# Nanobody mutations at a helical site on a DUF7344 protein

The target, a DUF7344 domain-containing protein from an unclassified Halogeometricum: MTDSRPEQTSAPPSESGSALDSPPQDACYDVLADRRRRYAVESLGECQTPMAVADLADEVAAREHAAPLADVSDEERERVLISLHHLHLPKLADWEVVEYARERGNVSLTPEGERVRAFLDDVTDVLL

The starting nanobody: EVQLVESGGGLVQAGGSLRLSCVASGITISDAMLAWYRQPPGNERDWVATIFYTTSLDADSVKGRFTVSRDNAKNTLYLQMNSLEPEDTATYYCWDDDNEIWGQGTLVTVSS

Backbone model:
Amino acid sequence: MTDSRPEQTSAPPSESGSALDSPPQDACYDVLADRRRRYAVESLGECQTPMAVADLADEVAAREHAAPLADVSDEERERVLISLHHLHLPKLADWEVVEYARERGNVSLTPEGERVRAFLDDVTDVLL
Amino acid sequence: EVQLVESGGGLVQAGGSLRLSCVASGITISDAMLAWYRQPPGNERDWVATIFYTTSLDADSVKGRFTVSRDNAKNTLYLQMNSLEPEDTATYYCWDDDNEIWGQGTLVTVSS
């Protein structure tokens, strides 16, 4: 379990020990609620992982602007990078959607993250 | 060897202002990704604001009220807090993202 935040308790294991075994629904809603988080999960599913967080930020910035990276300002790329480091990747790691290896600056999808990505793909395919 | 020392916390009335400082040693802050976090009583630490090079980003909960900045000559990170609300009551921490080092924290109490 990779956690780039100091000693903040990580989320419990993704295993659900209750009579109800539908834990992915909350994570799917939380990912769907933020466009940047959706783009991050999609990019991790399309690229070879582990992925450098800086490369993920560039992929997300390009998606958000619907433009090649060369057309995205350095400031916007830095804003995406800051938000991934401090807001989105910690949340995705707490939800056990990603493994975030902070000392290496890498991130990858967990098995739960792959299930969330597949759900997001299905929702998008229905609309297209 | 990396050290972060916060100061400037205290008691302030709602609507008031405070400026927090974080003096760094053992690093050159001009290249660092530096952040403020806060821990309200009985709660987890929440991200507040980050500065990296000339770019900064604030959490939605403080947008428009707080400003992160730095003085490279003094190797000091600042948090200017305006329009303070009782919900801003917390221990505020400076964070060095690259070295994963916390400061000791400075308590801010906002009274109604």
């Amino acid at each position: 379990m990779t956690d780039s935040r100091p000693e903040q308790t990580s989320a419990p294991p993704s295993e659900s020990g209750s009579a109800l075994d539908s834990p992915p629904q909350d994570a799917c809603y939380d990912v769907l609620a933020d466009r940047r988080r959706r783009y991050a999960v999609e990019s991790l599913g399309e690229c070879q992982t582990p992925m450098a967080v800086a490369d993920l930020a560039d992929e997300v910035a390009a998606r958000e602007h619907a433009a090649p990276l060369a057309d995205v300002s350095d400031e916007e790329r830095e804003r995406v990078l800051i938000s991934l480091h401090h807001l989105h990747l910690p949340k995705l790691a707490d939800w056990e959607v990603v493994e975030y290896a902070r000392e290496r600056g890498n991130v990858s999808l967990t098995p739960e993250g792959e299930r969330v990505r597949a759900f997001l793909d299905d929702v998008t395919d229905v609309l297209l | 060897e990396v050290q972060l020392v916060e100061s400037g916390g205290g008691l302030v009335q709602a609507g008031g202002s405070l400026r927090l400082s974080c003096v760094a040693s053992g690093i050159t802050i001009s290249d660092a990704m530096l952040a403020w976090y806060r821990q309200p009583p009985g709660n987890e630490r929440d991200w507040v604001a980050t500065i990296f090079y000339t770019t900064s980003l604030d959490a939605d909960s403080v947008k428009g009220r707080f400003t992160v900045s730095r003085d490279n000559a003094k190797n000091t990170l600042y948090l200017q807090m305006n329009s303070l609300e009782p919900e801003d009551t917390a221990t505020y921490y400076c964070w060095d993202d690259d070295n994963e080092i916390w400061g000791q924290g400075t308590l801010v109490t906002v009274s109604s």

The site lies on target helices and includes E75, E78, R79, L81, I82, H85, H86, R102 and E103, a mix of charged, hydrophobic and histidine side chains. The nanobody meets it with its three CDR loops and with framework residues Y37 and W47. Numbering runs sequentially along each chain and follows no antibody scheme.

All structures and binding effects here are computed, not measured. Every mutation is in the binder, and each variant is built on and compared with the current lead, initially the starting nanobody.

## A35Y

A35 in CDR1 only grazes target H86. What happens with a tyrosine here?

Prediction: A35Y destabilizes the complex and is not kept. No reliable pose emerges, so new contacts are unknown, but the ring may need more room than this spot offers.

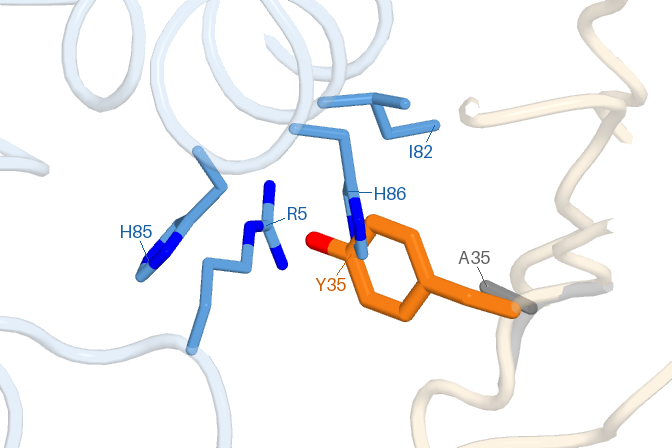
A35Y overlaid on the earlier pose near target I82, H85 and H86, with the old side chain gray, the new one orange and target residues blue. The close-ups each come from a single predicted structure, whose polar contacts are dashed; a bond that most other predictions lack is treated as absent in the text.

## D97W

D97 in CDR3 rests against target H86 and forms a salt bridge with target R102. How does tryptophan compare?

Prediction: It is computed to be strongly unfavorable, and D97 stays. The binding pose becomes uncertain. A bulky ring may fit poorly between these target residues, and it cannot pair charges with R102.

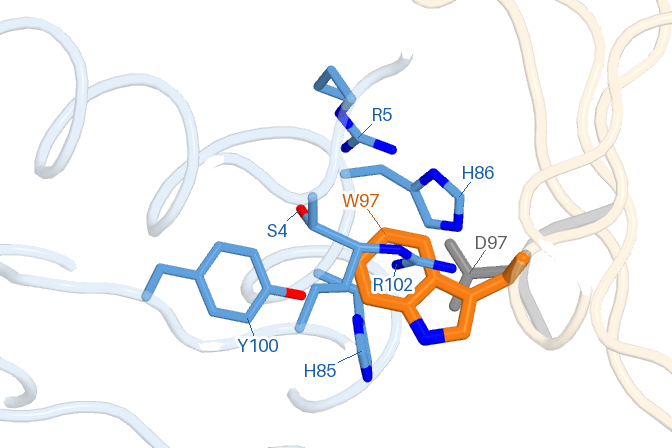
D97W overlaid on the earlier pose near target H85, H86 and R102.

## T50R/D97E

T50 in CDR2 contacts target I82 and H86 and hydrogen-bonds to the latter, while D97 pairs with target R102. What do longer, charged side chains do here?

Prediction: The pair greatly destabilizes the complex and is dropped. The model cannot place the binder with confidence. Crowding around H86 is plausible, though neither mutation can be singled out.

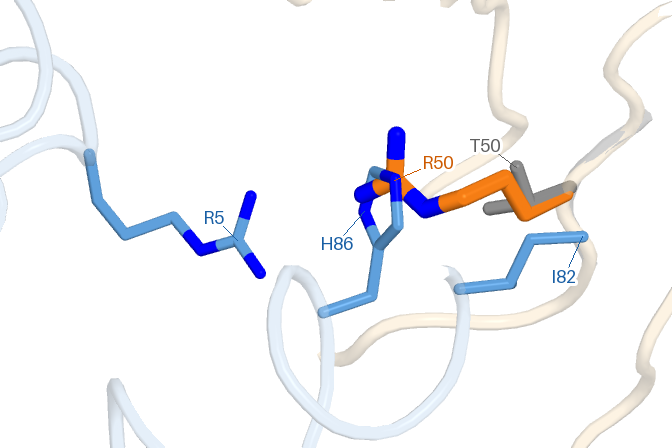
T50R overlaid on the earlier pose beside target I82 and H86.

## A35Y/D97E

A35 lightly touches target H86, and D97 contacts both H86 and R102. How do tyrosine and glutamate fare together?

Prediction: This variant is computed to be highly unfavorable, so the current lead stands. No dependable pose results. Glutamate keeps the negative charge, but both mutations add bulk near the same histidine, which may be the difficulty.

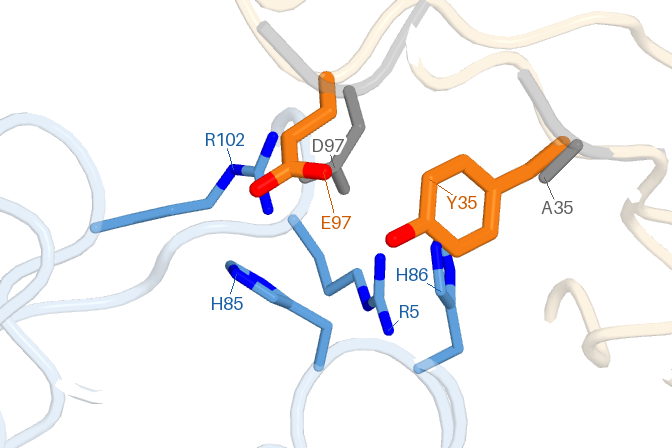
A35Y/D97E overlaid on the earlier pose near target H85, H86 and R102.

## S56F/D97G

S56 in CDR2 makes a backbone hydrogen bond with target R79, and D97 bridges to target R102. What follows from enlarging one side chain and removing the other?

Prediction: The combination is computed to be unfavorable and is discarded. Its pose is uncertain. Glycine gives up side-chain contacts and may loosen CDR3, but the phenylalanine could also contribute.

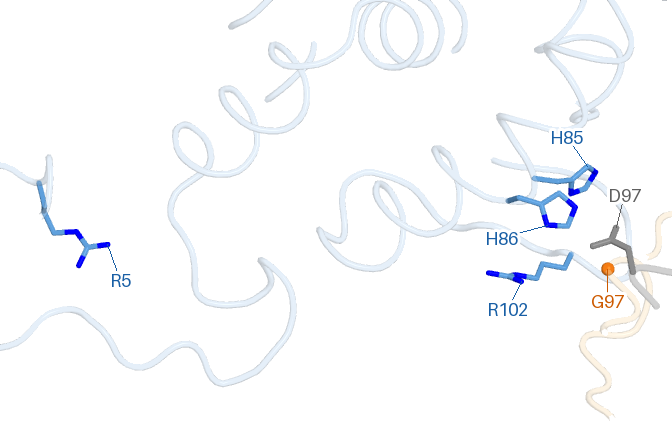
D97G with target H85, H86 and R102.

## D97T

D97 lies against target H86 and pairs with R102. What is the effect of threonine, similar in size but neutral?

Prediction: D97T is expected to destabilize the complex and is not adopted. There is no trustworthy pose to inspect. In this background, losing the salt bridge may cost more than the hydroxyl returns.

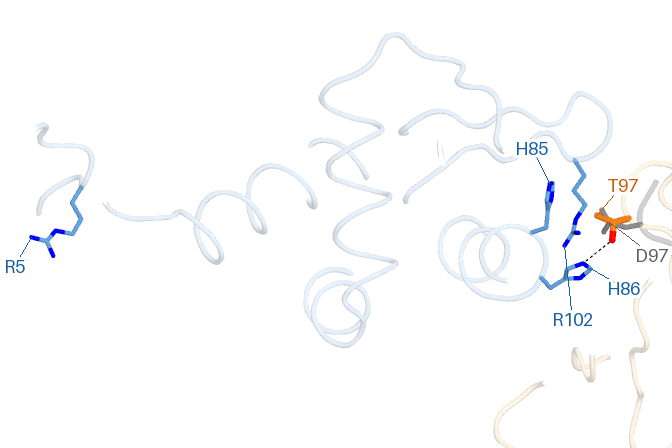
D97T with target H85, H86 and R102.

## T55L/L57F

In CDR2, T55 hydrogen-bonds to target E78 and contacts E78, R79 and I82. Binder L57 lies against target I82 and S83. How does the site respond to larger hydrophobic residues?

Prediction: The pair is computed to be strongly unfavorable and is set aside. The binder has no well-defined placement. Added bulk or the missing hydroxyl could be responsible.

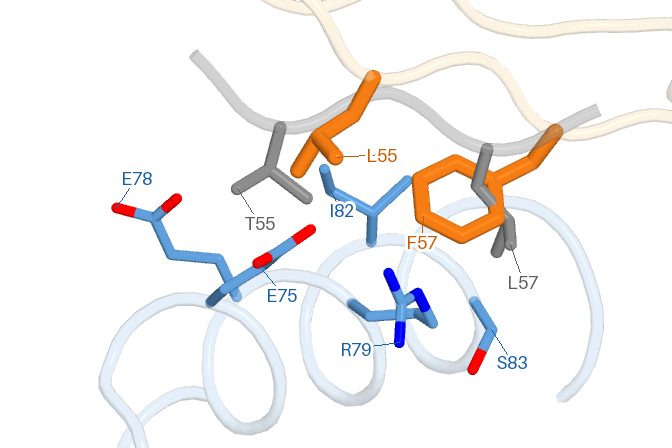
T55L/L57F with target E75, E78, R79, I82 and S83.

## F52Y/D98Y

F52 in CDR2 rests on target I82, while D98 in CDR3 has no consistent target contact. What do two tyrosines change?

Prediction: They are predicted to stabilize the complex, and this variant becomes the current lead. Y52 reaches target L81 as well as I82, whereas Y98 still makes no steady contact. Wider coverage of the hydrophobic patch may help, but removing the charge at 98 could matter too.

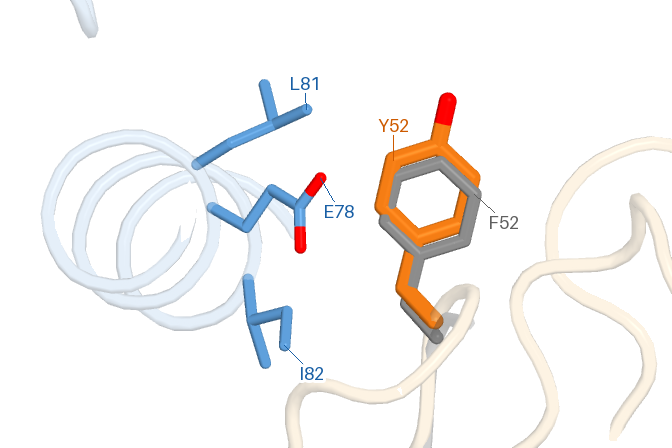
F52Y with target E78, L81 and I82.

## T55R/L57R

T55 now touches target E75, E78, R79 and I82, with its hydrogen bond to E78 intact. L57 contacts target I82 and S83. What happens with arginine at both positions?

Prediction: The computed effect is highly unfavorable, and neither is kept. No convincing pose is found. Despite the nearby glutamates, the long, positive side chains may crowd the helix or repel target R79.

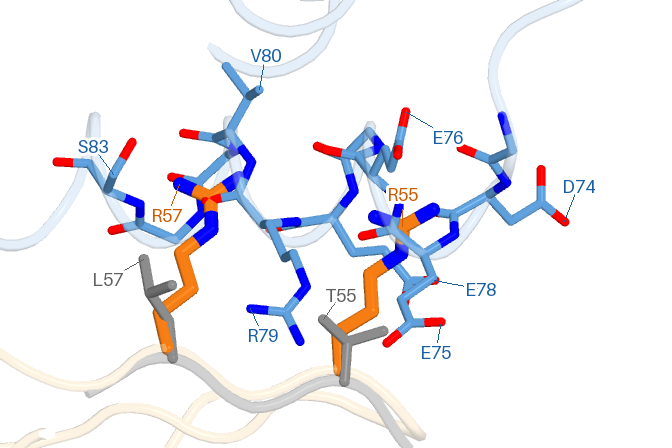
T55R/L57R overlaid on the earlier pose along target residues S73 to S83.

## T55I

T55 sits among target E75, E78, R79 and I82 and hydrogen-bonds to E78. How does isoleucine, which shares its branched shape, behave?

Prediction: T55I sharply destabilizes the complex, so threonine remains. The pose is again unresolved. This single mutation suggests that a larger, nonpolar side chain is ill suited to these mostly charged surroundings.

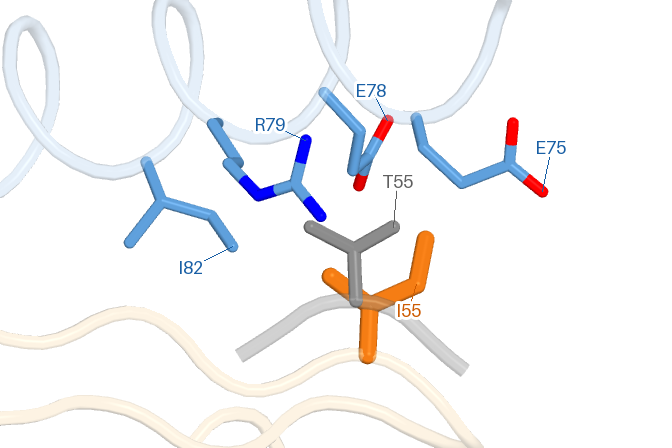
T55I with target E75, E78, R79 and I82.

## W95F

W95 in CDR3 only brushes target H86 and R102. What does a smaller aromatic ring do?

Prediction: W95F is computed to be favorable and joins the current lead. F95 packs against both residues, although binder S56 loses its backbone hydrogen bond to target R79. The smaller ring may settle more easily in this version of CDR3.

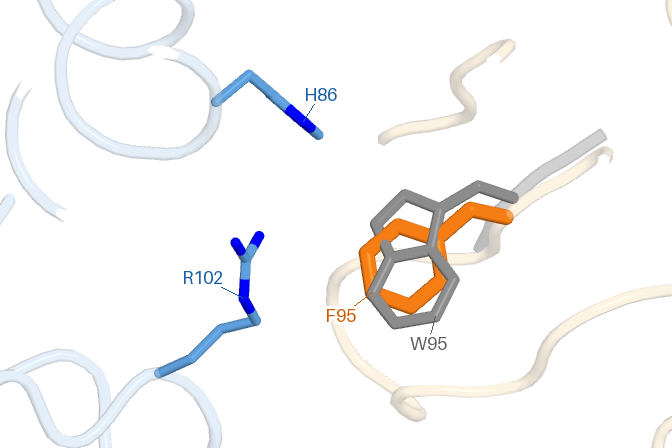
W95F with target H86 and R102.

## D97T with Y52, F95 and Y98

In the current lead, D97 contacts target H86 and R102 and keeps its salt bridge to R102. How does threonine fare in this background?

Prediction: Here D97T stabilizes the complex and is carried forward. T97 touches target H85, H86 and R102 and hydrogen-bonds to H86, while binder Y98 gains contact with H85. These interactions may outweigh the lost salt bridge. The same mutation was computed to be unfavorable in the starting nanobody, so its value depends on the rest of the binder.

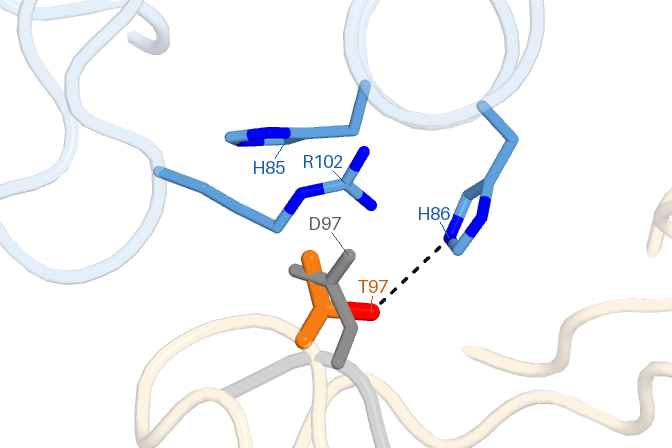
D97T with target H85, H86 and R102.

## F95W

F95 now rests against target R102. What happens when tryptophan returns?

Prediction: The computed effect is roughly neutral, and the current lead keeps F95. W95 also contacts R102. With T97 present, either ring seems to serve, so the earlier preference for phenylalanine appears to depend on context.

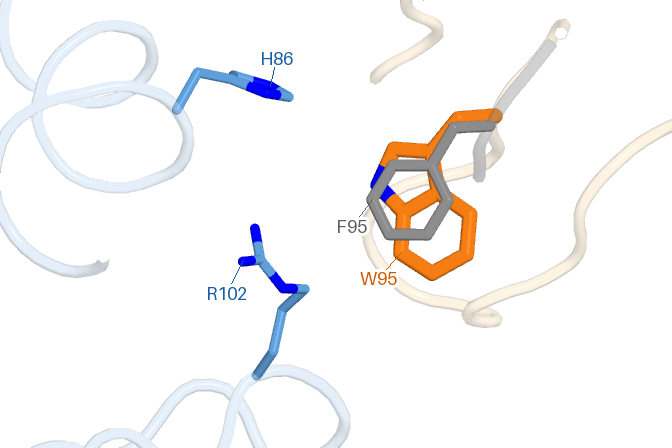
F95W with target H86 and R102.

## T50N

T50 contacts target I82 and H86 and hydrogen-bonds to H86. How does asparagine, another small polar residue, compare?

Prediction: T50N is predicted to destabilize the complex severely and is dropped. N50 touches the same residues and still hydrogen-bonds to H86, so the contacts do not explain the result. Threonine's exact shape may matter.

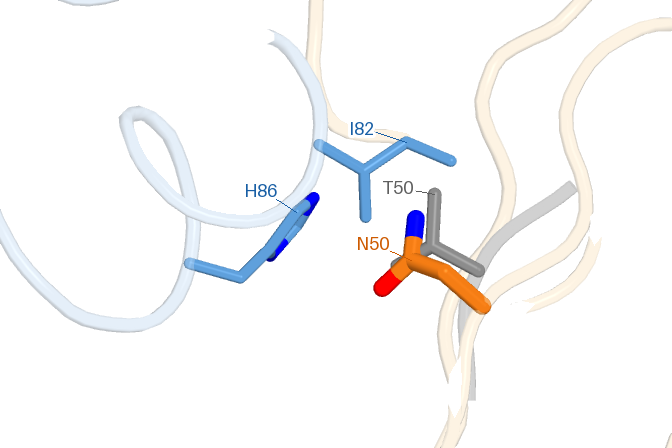
T50N with target I82 and H86.

## Y52Q/F95W

Y52 spans target E78, L81 and I82, and F95 contacts target R102. What do glutamine and tryptophan do together?

Prediction: Computed stability is essentially unchanged, and the current lead stays. Q52 contacts only E78, and W95 just grazes H86 and R102. Binder T55 loses its hydrogen bond to E78 and its contact with I82. The thinner contacts do not account for the neutral outcome, but they suggest that neither the ring at 52 nor that hydrogen bond is indispensable.

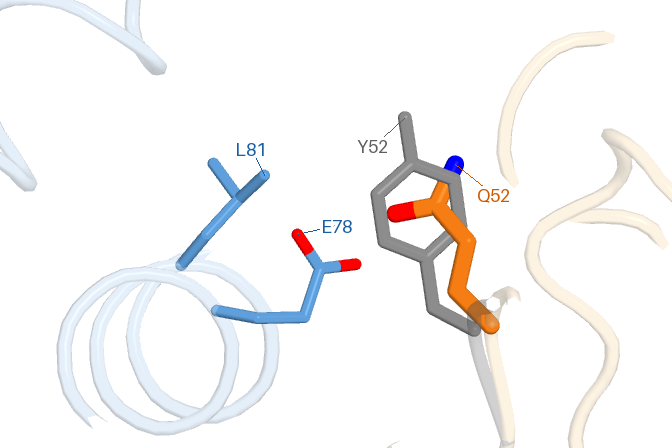
Y52Q, with the old binder overlaid on the new pose, near target E78 and L81.

## M33F

M33 in CDR1 lies across target L81, I82 and H85. What is the effect of phenylalanine?

Prediction: M33F is computed to be unfavorable, and methionine is retained. F33 contacts I82, H85 and H86 but misses L81. Binder W47 gains contact with target I82, while T55 loses I82 and Y98 loses H85. A rigid ring may shift an interface that flexible methionine can adapt to.

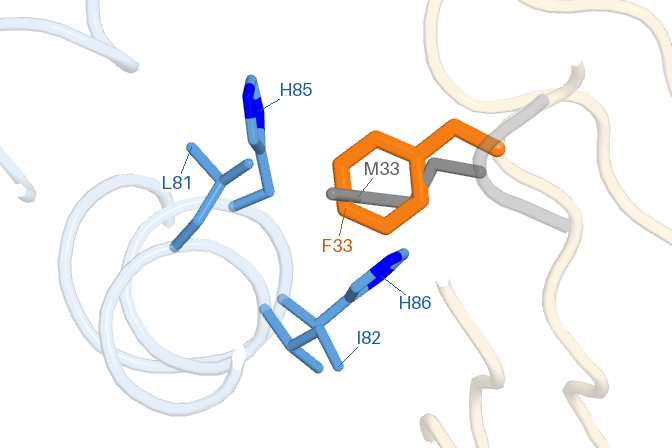
M33F with target L81, I82, H85 and H86.

## T50H

T50 lies against target I82 and hydrogen-bonds to H86. How does a histidine fare here?

Prediction: It destabilizes the complex by a wide margin and is not kept. No reliable pose is obtained. Together with T50N, this suggests that being able to hydrogen-bond is not enough, and that the position needs threonine's compact shape.

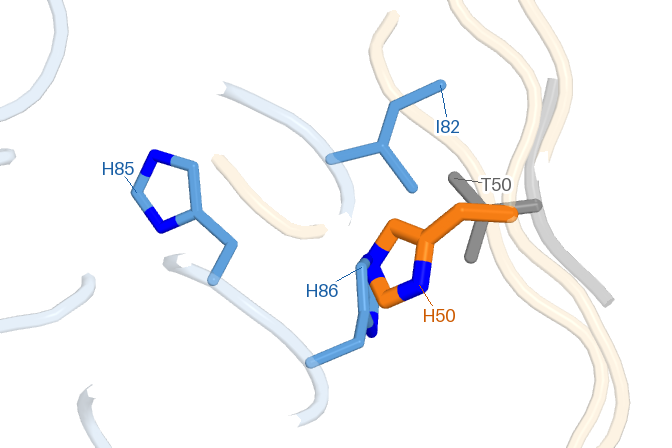
T50H overlaid on the earlier pose near target I82, H85 and H86.

## Y53R/L57E

In CDR2, Y53 makes only glancing contact with target E78, and L57 touches target R79, I82 and S83. What follows from introducing two opposite charges?

Prediction: The pair is computed to be favorable and becomes the current lead. R53 packs against E78 and forms a salt bridge with it. E57 keeps contact with R79 and I82 but not S83, and binder T55 loses contact with I82. Charge matching is a plausible reason, although E57 shows no salt bridge to R79 and neither mutation is tested alone.

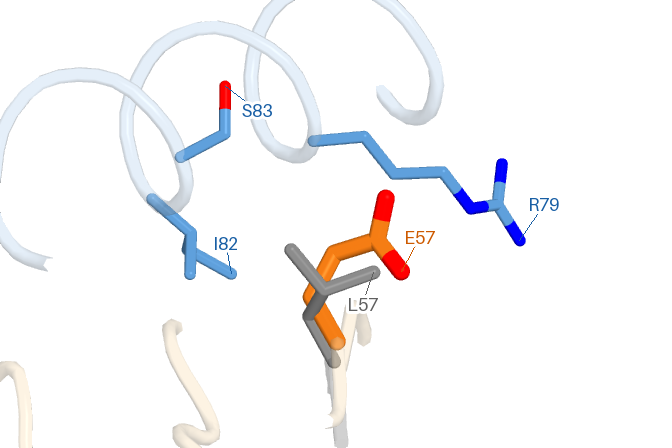
L57E with target R79, I82 and S83.

## The resulting design

The best design overall carries F52Y/Y53R/L57E/W95F/D97T/D98Y. It is predicted to form a much more stable complex than the starting nanobody, and its interface is modelled with confidence.

Its sequence: EVQLVESGGGLVQAGGSLRLSCVASGITISDAMLAWYRQPPGNERDWVATIYRTTSEDADSVKGRFTVSRDNAKNTLYLQMNSLEPEDTATYYCFDTYNEIWGQGTLVTVSS

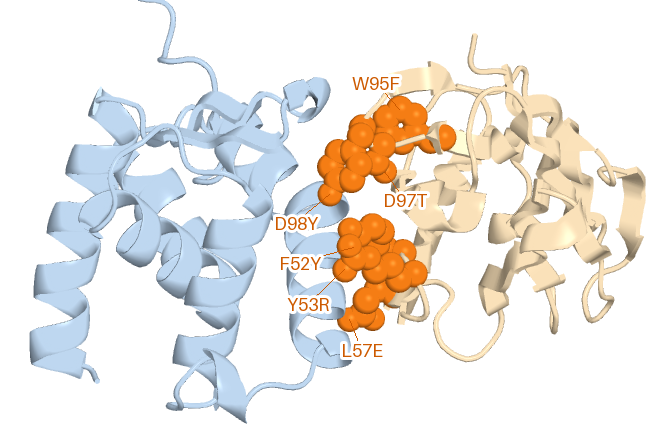
The whole final complex, with the target pale blue, the binder pale orange and side chains that differ from the start shown as orange spheres.

## What this target wants from a binder

The modelled interface centers on target I82, H85 and H86. Binder Y37, T50 and T97 hydrogen-bond to H86, with W47 packed against it, and Y98 hydrogen-bonds to H85. The predictions favor compact side chains near H86: alanine at 35, threonine at 50 and, once Y52, F95 and Y98 are present, threonine at 97.

Over target L81 and I82, they favor flexible methionine at binder position 33. Tyrosine at 52 covers the same patch, though a variant with glutamine there fares about as well.

At the charged edges, the predictions favor small, polar T55 and the combination of R53 and E57, which lie against target E78 and R79 respectively. Target R102 meets an aromatic ring at binder position 95, where phenylalanine or tryptophan serves alongside T97. It also forms a salt bridge with binder E100, which sits near the like charge of target E103 and is never varied.

The predictions argue against bulky residues at 35 and 97, a rigid ring at 33, asparagine or histidine at 50, isoleucine at 55, and paired arginines or larger hydrophobic residues at 55 and 57. These preferences can depend on context, so a mutation computed to be unfavorable may deserve another look once its neighbors change.